# Designing a nanobody against a mycobacterial DUF2188 protein

Target, a DUF2188 domain-containing protein from Mycobacteriaceae (possibly a single domain of it): MSRPDINAGAWYLRARPDGSWDVCEPTTGEAYARVTGDPETGELRVSGDPIAGEAGAEAVRRFLRQFVP

Starting nanobody (VHH): QVQLVESGGGSVQAGGSLRLSCAASGQTSSITVMGWFRQAPGKEREGVAALITGSGVAYYADSVKGRFTVSLDNAKNTVYLQMNSLKPEDTALYYCAAQDLSSLTTDGLNGKTYWGQGTQVTVSA

A model of the two together, with the target as the first chain:
């Protein structure tokens, strides 16, 4: 099973081999932030641009909530 | 086509622990989310926990947060639910579910969801 990219509309989350995502501007592909999960707690950490980082983290949370509402 | 087989259900006393397993087989390469649901008699099915495969990123229902842990052994295509500090209200039929890659948008799910047959968990006072 492979880790997916996530299309969040305003942002595109590109999966990285280490289990994180780059939060990318979808038209240019430029990464502005990174979202990483804590495997022990499931909490999300963000780095880089704080606006893009929080948007990326919320996109991951929203995706999971749609699966388990 | 993906098949999901749950195991590890049973009866325990309140405060006890159980570990559920869900082995996925078939065309699993596109599976991107796996999780657990439960349904008690006379109640609607509810989500319990899920994770994005290969990431460790997980979501938990508020009622199980801090007590249950979902994890994945990617080499075995097996998701686990570790259930600690079990309560009588955790009694339910627990189902494994999996979602394929075609459903990965925040605007909605639009892929195939696969379900197991369920495994019973009974917690006595």
């Amino acid at each position: 099973m492979s880790r997916p990219d996530i299309n969040a509309g305003a942002w595109y989350l590109r999966a990285r081999p280490d289990g994180s995502w780059d939060v990318c501007e979808p038209t240019t592909g430029e990464a502005y932030a990174r979202v990483t999960g804590d495997p022990e707690t499931g909490e999300l950490r963000v780095s880089g641009d704080p606006i893009a980082g929080e948007a990326g983290a919320e996109a991951v949370r929203r995706f999971l909530r749609q699966f388990v509402p | 086509q993906v098949q999901l087989v749950e195991s590890g259900g049973g009866s325990v006393q309140a405060g006890g622990s159980l570990r559920l397993s869900c082995a996925a087989s078939g065309q699993t390469s596109s599976i991107t989310v796996m999780g657990w649901f439960r349904q008690a008699p006379g109640k609607e099915r509810e989500g319990v926990a899920a994770l994005i495969t290969g990431s460790g990123v997980a979501y938990y229902a508020d009622s199980v947060k801090g007590r249950f842990t979902v994890s994945l052994d990617n080499a075995k295509n097996t998701v686990y639910l570790q259930m600690n500090s079990l309560k009588p209200e955790d009694t339910a039929l627990y189902y494994c579910a999996a979602q394929d890659l075609s459903s990965l948008t925040t605007d909605g799910l639009n892929g195939k969801t696969y379900w197991g047959q369920g495994t019973q968990v009974t917690v006595s006072a």

The site combined the target's N-terminal loop (M1 to A8), strand residues W21 and L44, and a helix presenting R62, F63, L64, Q66 and F67. The binder's CDR1 and CDR2 spanned the N terminus and the hydrophobic face of the helix, while CDR3 lay mainly along the helix. Numbering is sequential along each chain rather than by an antibody scheme.

All structures and binding outcomes here were computed, not measured. Each round's substitutions were made in the binder and compared with the running best.

## The N terminus and the hydrophobic patch

Round 1 introduced I31D in CDR1, and predicted affinity decreased. Isoleucine had packed against the target's M1, whereas the variant could not be placed with confidence. A short, charged side chain was probably a poor partner for methionine.

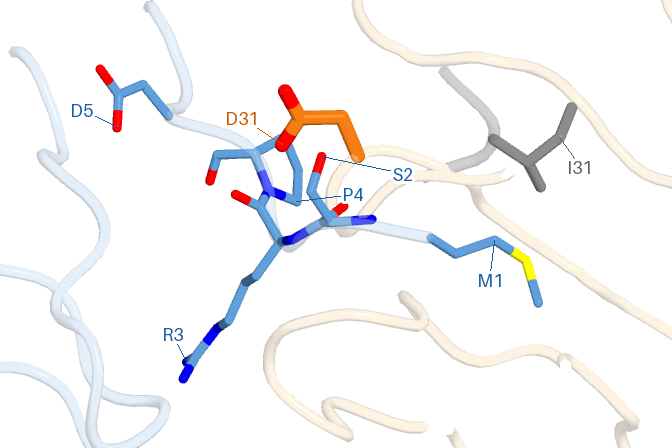
I31D beside target M1 and S2, with the variant overlaid on the earlier pose (old side chain gray, new orange, target blue). Each close-up shows one of several predicted models, with close polar atoms joined by dashes; the text goes by what most predictions agree on, which may be fewer bonds.

In round 2, I52K in CDR2 was predicted to be harmful. I52 had nestled among the target's P4, W21, F63 and L64, and no reliable pose emerged with lysine. Burying a charge in such an oily pocket was likely costly. The starting design remained the running best.

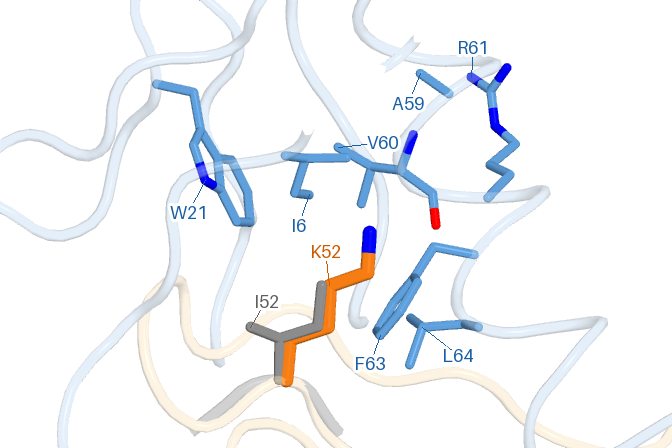
I52K near target W21, F63 and L64, with the variant overlaid on the earlier pose.

## CDR3 and its neighbors

S103P, in round 3, ranked about level with the running best and was not kept. Neither side chain touched the target consistently, which may explain the tolerance. The pose did shift, bringing binder A97 against target F67 and binder T106 against target A55.

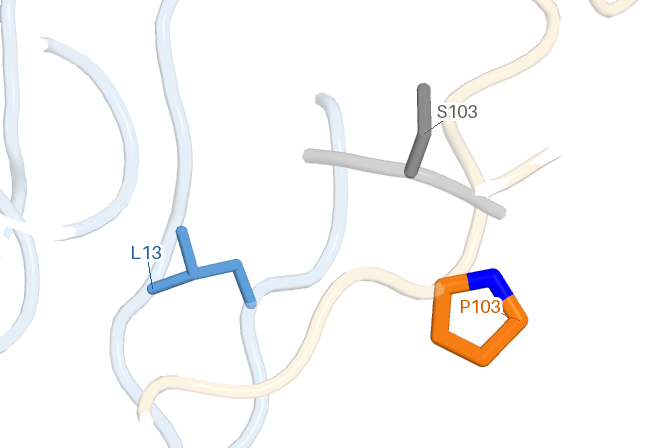
S103P near target L13, with the old binder overlaid on the new pose.

Round 4 paired G54T in CDR2 with L104G in CDR3, and the variant ranked lower. G54 had only grazed the target's R3 and G19, while L104 had packed against its P4 and F63. Without a trustworthy pose, this round alone could not apportion the loss.

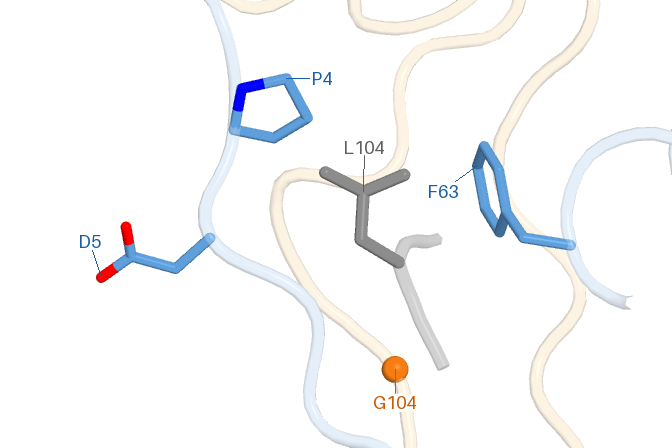
L104G near target P4, D5 and F63, with the variant overlaid on the earlier pose.

Round 5 tried L104G alone, which was predicted to be harmless but brought no gain and was dropped. The pose moved, and G104 formed a backbone hydrogen bond with target L13. Binder L101, S103 and T106 gained packing on target W21, Y12 and A55, respectively, perhaps replacing the leucine's contribution. This pointed to G54T, alone or in combination, as the trouble in round 4.

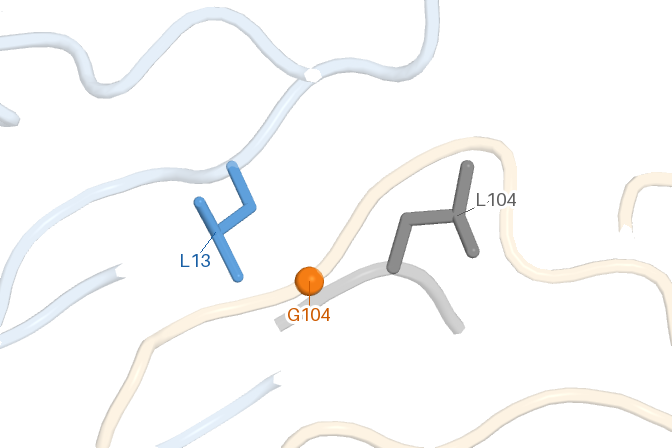
L104G beside target L13, with the old binder overlaid on the new pose.

With T105N and T106V in round 6, predicted affinity increased, giving a new running best. Position 105 went from glancing contacts to no steady ones. T106 had packed on the target's A8, A59 and R62, its backbone bonding to R62 and Q66. Valine, similar in shape but nonpolar, kept A8 and paired its backbone with target N7 instead. Elsewhere, binder I31 and Y60 gained hydrogen bonds to target S2 and P39, and binder V57 reached target V60. The benefit may have come from this broader reseating, and neither substitution could be credited alone.

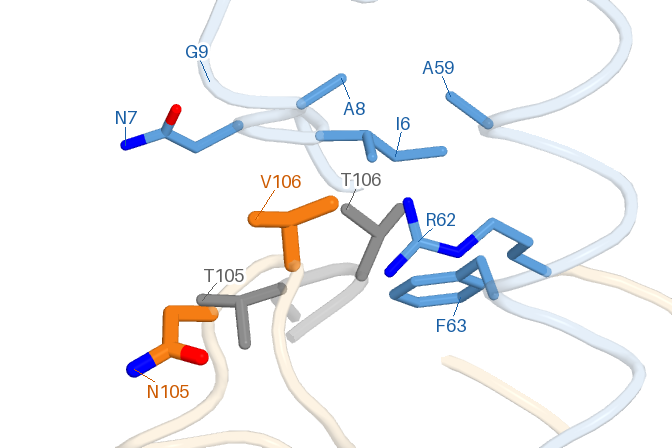
T105N and T106V near target N7, A8, R62 and F63.

## The strands, the helix and the rim

Round 7 combined S30E in CDR1 with A98R in CDR3, and predicted affinity decreased sharply. The original residues had merely brushed target S2 and F67, respectively, and the variant's pose was uncertain. Larger, charged side chains may not have fitted, but the contacts did not settle the cause.

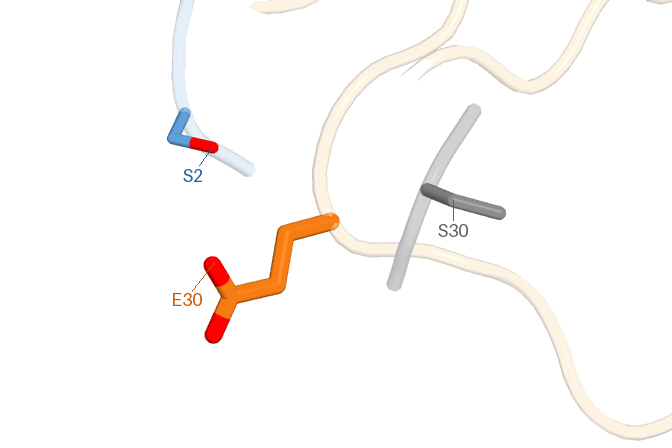
S30E beside target S2.

G56M in CDR2 and Q99R in CDR3, the substitutions of round 8, ranked far higher and were carried forward. Glycine had skimmed the target's strands and adjoining loop. Methionine packed on G19, G37 and P39 there and formed a backbone hydrogen bond with G19. Target glycines leave backbone exposed, plausibly suiting a flexible, nonpolar side chain. R99 packed on target F67 as glutamine had, and binder V106 regained target R62. The new contacts suggested a role for M56, though it was not isolated.

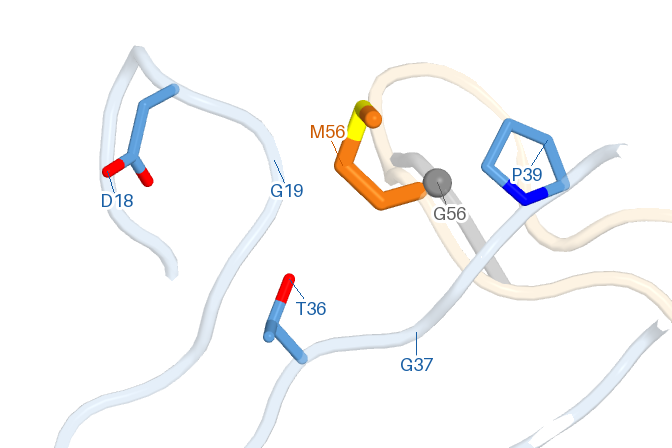
G56M against target G19, G37 and P39.

Round 9 put two aromatics into CDR3, L101Y and L104F, and was predicted to be harmful. Y101 packed on target F63 just as leucine had. F104 added packing on target P4 and D5 and kept the backbone pairing with N7, but lost another hydrogen bond to that residue. The extra bulk apparently did not pay for itself.

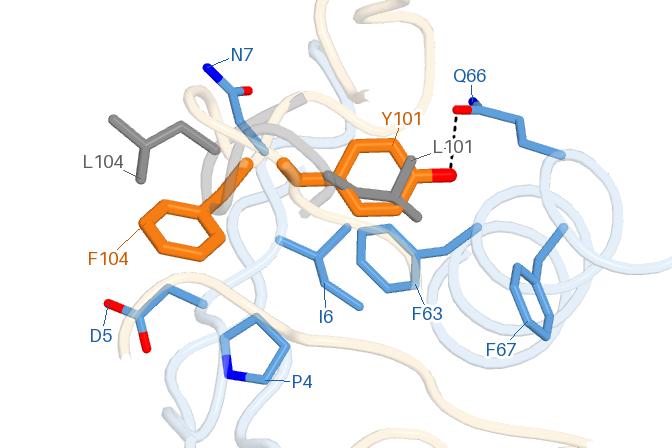
L101Y and L104F near target P4, D5, N7 and F63.

In round 10, V57L and Y59F in CDR2 ranked far lower. V57 had fitted against the target's W21, L44 and V60, and Y59 against its V68. No dependable pose remained, so crowding by leucine and loss of the tyrosine hydroxyl were both possible causes.

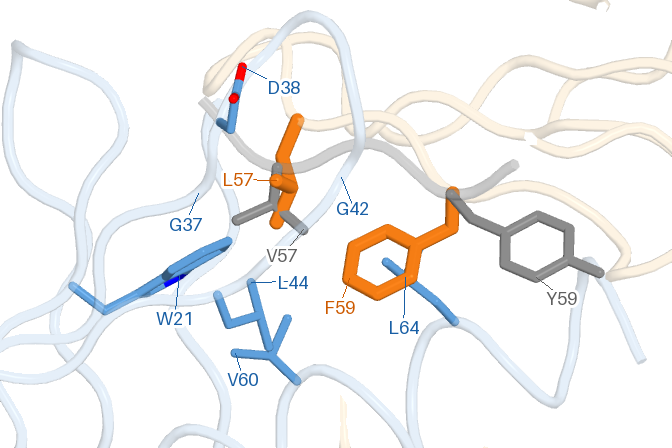
V57L and Y59F near target W21, L44, V60 and L64.

Predicted affinity decreased with L101F in round 11. Phenylalanine kept leucine's contact with target F63 and added Q66, so the contacts did not explain the loss. Together with round 9, this suggested that a ring suited the position less well than leucine.

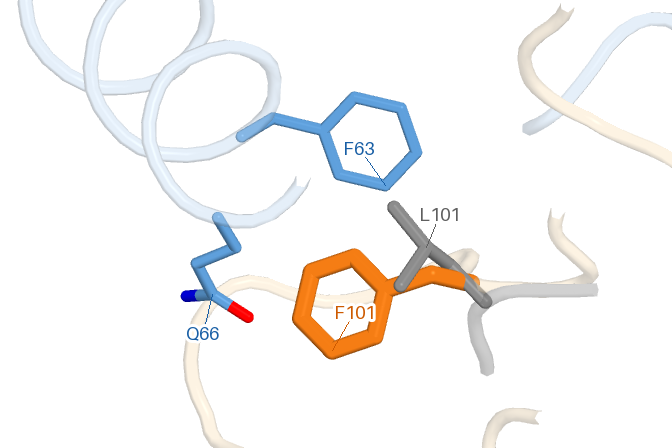
L101F beside target F63 and Q66.

## CDR1 and CDR2 from the N terminus to the helix

Round 12 combined T53P with the reversion M56G and was predicted to be very harmful. Proline still touched target M1 but lacked threonine's hydrogen bond to the S2 backbone. Glycine gave up methionine's packing and its bond to target G19. Binder I31, I52 and S55 lost contacts too, and a new backbone bond between binder A58 and target G42 evidently did not compensate.

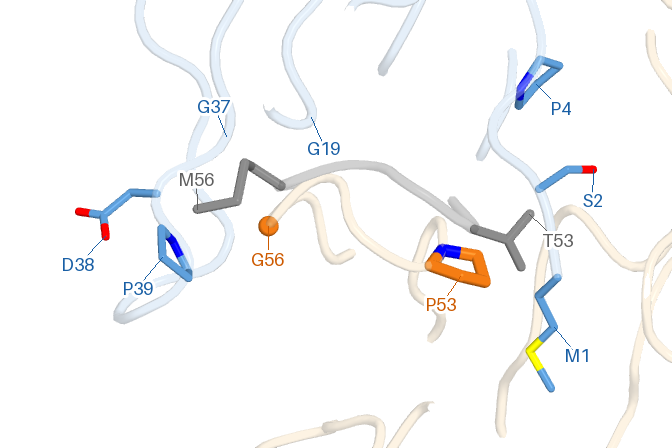
T53P and M56G near target M1, S2, G19 and P39.

For G54Q with L104T, in round 13, predicted affinity decreased steeply. Unlike the lightly touching glycine, Q54 hydrogen-bonded to the target's M1 backbone. However, T104 lost leucine's backbone bonds to target N7, and binder I31 lost a bond to target S2. Either substitution may have disturbed the hold on the N-terminal loop.

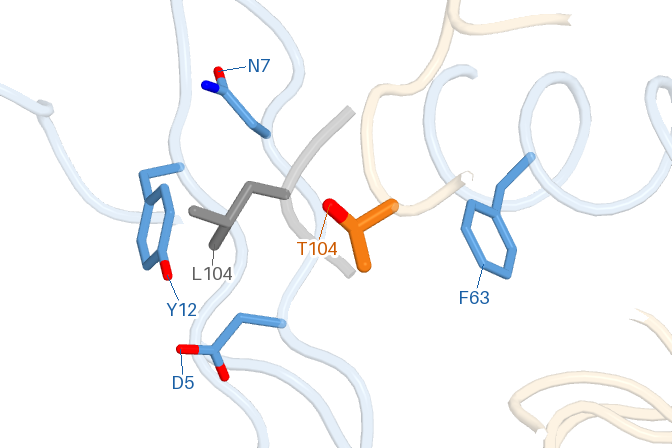
L104T near target D5, N7 and F63.

Round 14, I31V with S55R, ranked much lower. I31 had been hydrogen-bonded through its backbone to target S2, and S55 had sat against target G19 and W21. The variant had no credible pose. Arginine may have been too large for serine's space, although the shortened residue 31 could also have contributed.

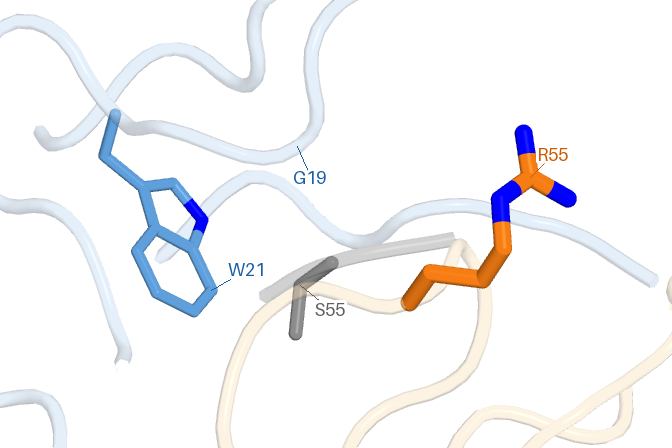
S55R beside target G19 and W21.

V33H in CDR1, in round 15, was predicted to be helpful and became the running best. Valine had packed on the target's F63 and F67. Histidine kept both, reached L64 and hydrogen-bonded to the F63 backbone. Binder Y59 and R99 also gained packing on target L64 and Q66, respectively. A flat ring with polar nitrogens seemed to suit a spot offering both aromatic surface and a backbone partner.

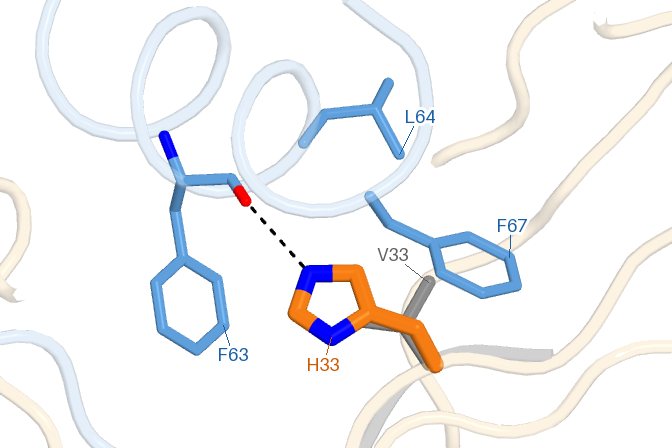
V33H against target F63, L64 and F67.

Round 16 made T53N, and predicted affinity decreased greatly. Asparagine still packed on target M1 but lost the bond to the S2 backbone, as proline had. Binder G54 and S55 gained contacts with target R3, while binder I52 again lost target P4. Threonine's hydroxyl probably held this loop in register, a job that another polar group did not take over.

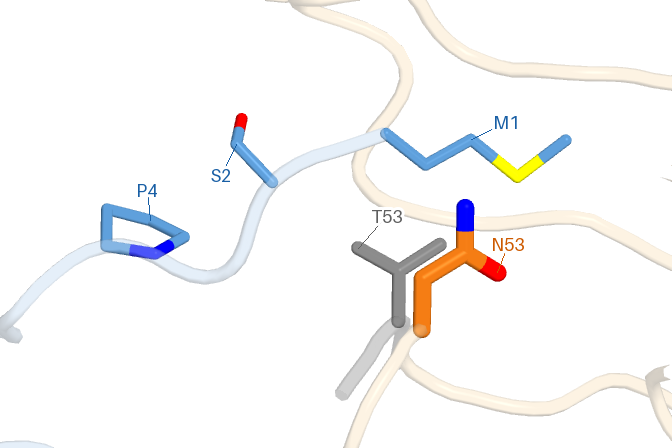
T53N near target M1, S2 and P4.

The reversion H33V together with Y59F, in round 17, ranked far lower. Valine lost histidine's hydrogen bond to target F63 and its reach to L64. F59 kept target V68 but also lost L64, and binder R99 lost its packing on target Q66. The drop was larger than the gain in round 15, hinting that the tyrosine mattered too.

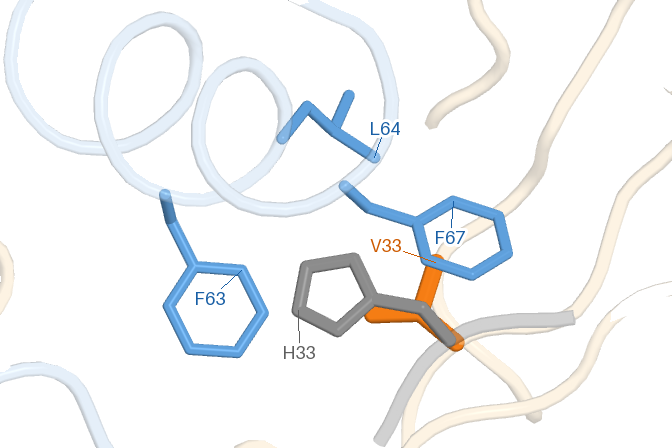
H33V beside target F63, L64 and F67.

Round 18 brought I52W and G54T, which were predicted to be strongly harmful. I52 had filled the pocket of target P4, W21, F63 and L64, with G54 lightly touching target S2, R3 and G19. The variant could not be confidently positioned. Tryptophan may have overfilled the pocket, and every variant replacing G54 had ranked lower, though always alongside another substitution.

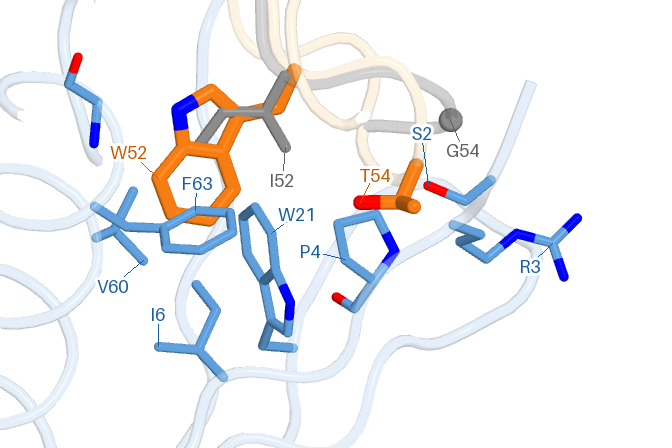
I52W and G54T near target R3, P4, W21 and F63, with the variant overlaid on the earlier pose.

## The whole interface

The overall best came from round 15 and carried V33H, G56M, Q99R, T105N and T106V. It ranked far higher than the start, with a confidently predicted interface.

Final nanobody: QVQLVESGGGSVQAGGSLRLSCAASGQTSSITHMGWFRQAPGKEREGVAALITGSMVAYYADSVKGRFTVSLDNAKNTVYLQMNSLKPEDTALYYCAARDLSSLNVDGLNGKTYWGQGTQVTVSA

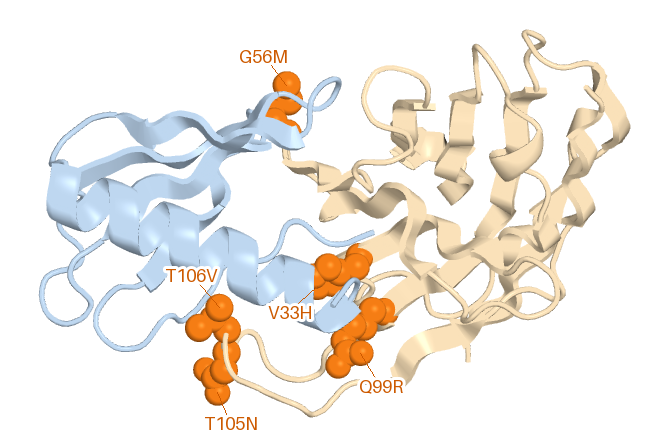
The final complex, with the target pale blue, the binder pale orange and the substituted side chains as orange spheres.

The predictions favored a closely fitted hydrophobic center: binder I52 and V57 against the target's W21 and L64, L101 against its F63, and H33 adding a hydrogen-bonding ring beside F63 and F67. At the target's N terminus, they favored binder I31 and the hydroxyl of T53.

At the edges, the favored design laid binder M56 over target G19, G37 and P39, and Y59 against target L64 and V68. Binder L104 and V106 paired their backbones with target N7, N105 hydrogen-bonded to it, R99 packed on target Q66 and F67, and D107 formed a salt bridge with target R62.

The predictions disfavored aspartate at binder position 31, lysine at 52, rings at 101 and loss of threonine at 53. Less certainly, because the substitutions came in pairs, they argued against enlarging residues 52, 54, 55 and 57, removing the Y59 hydroxyl, or adding charges at 30 and 98.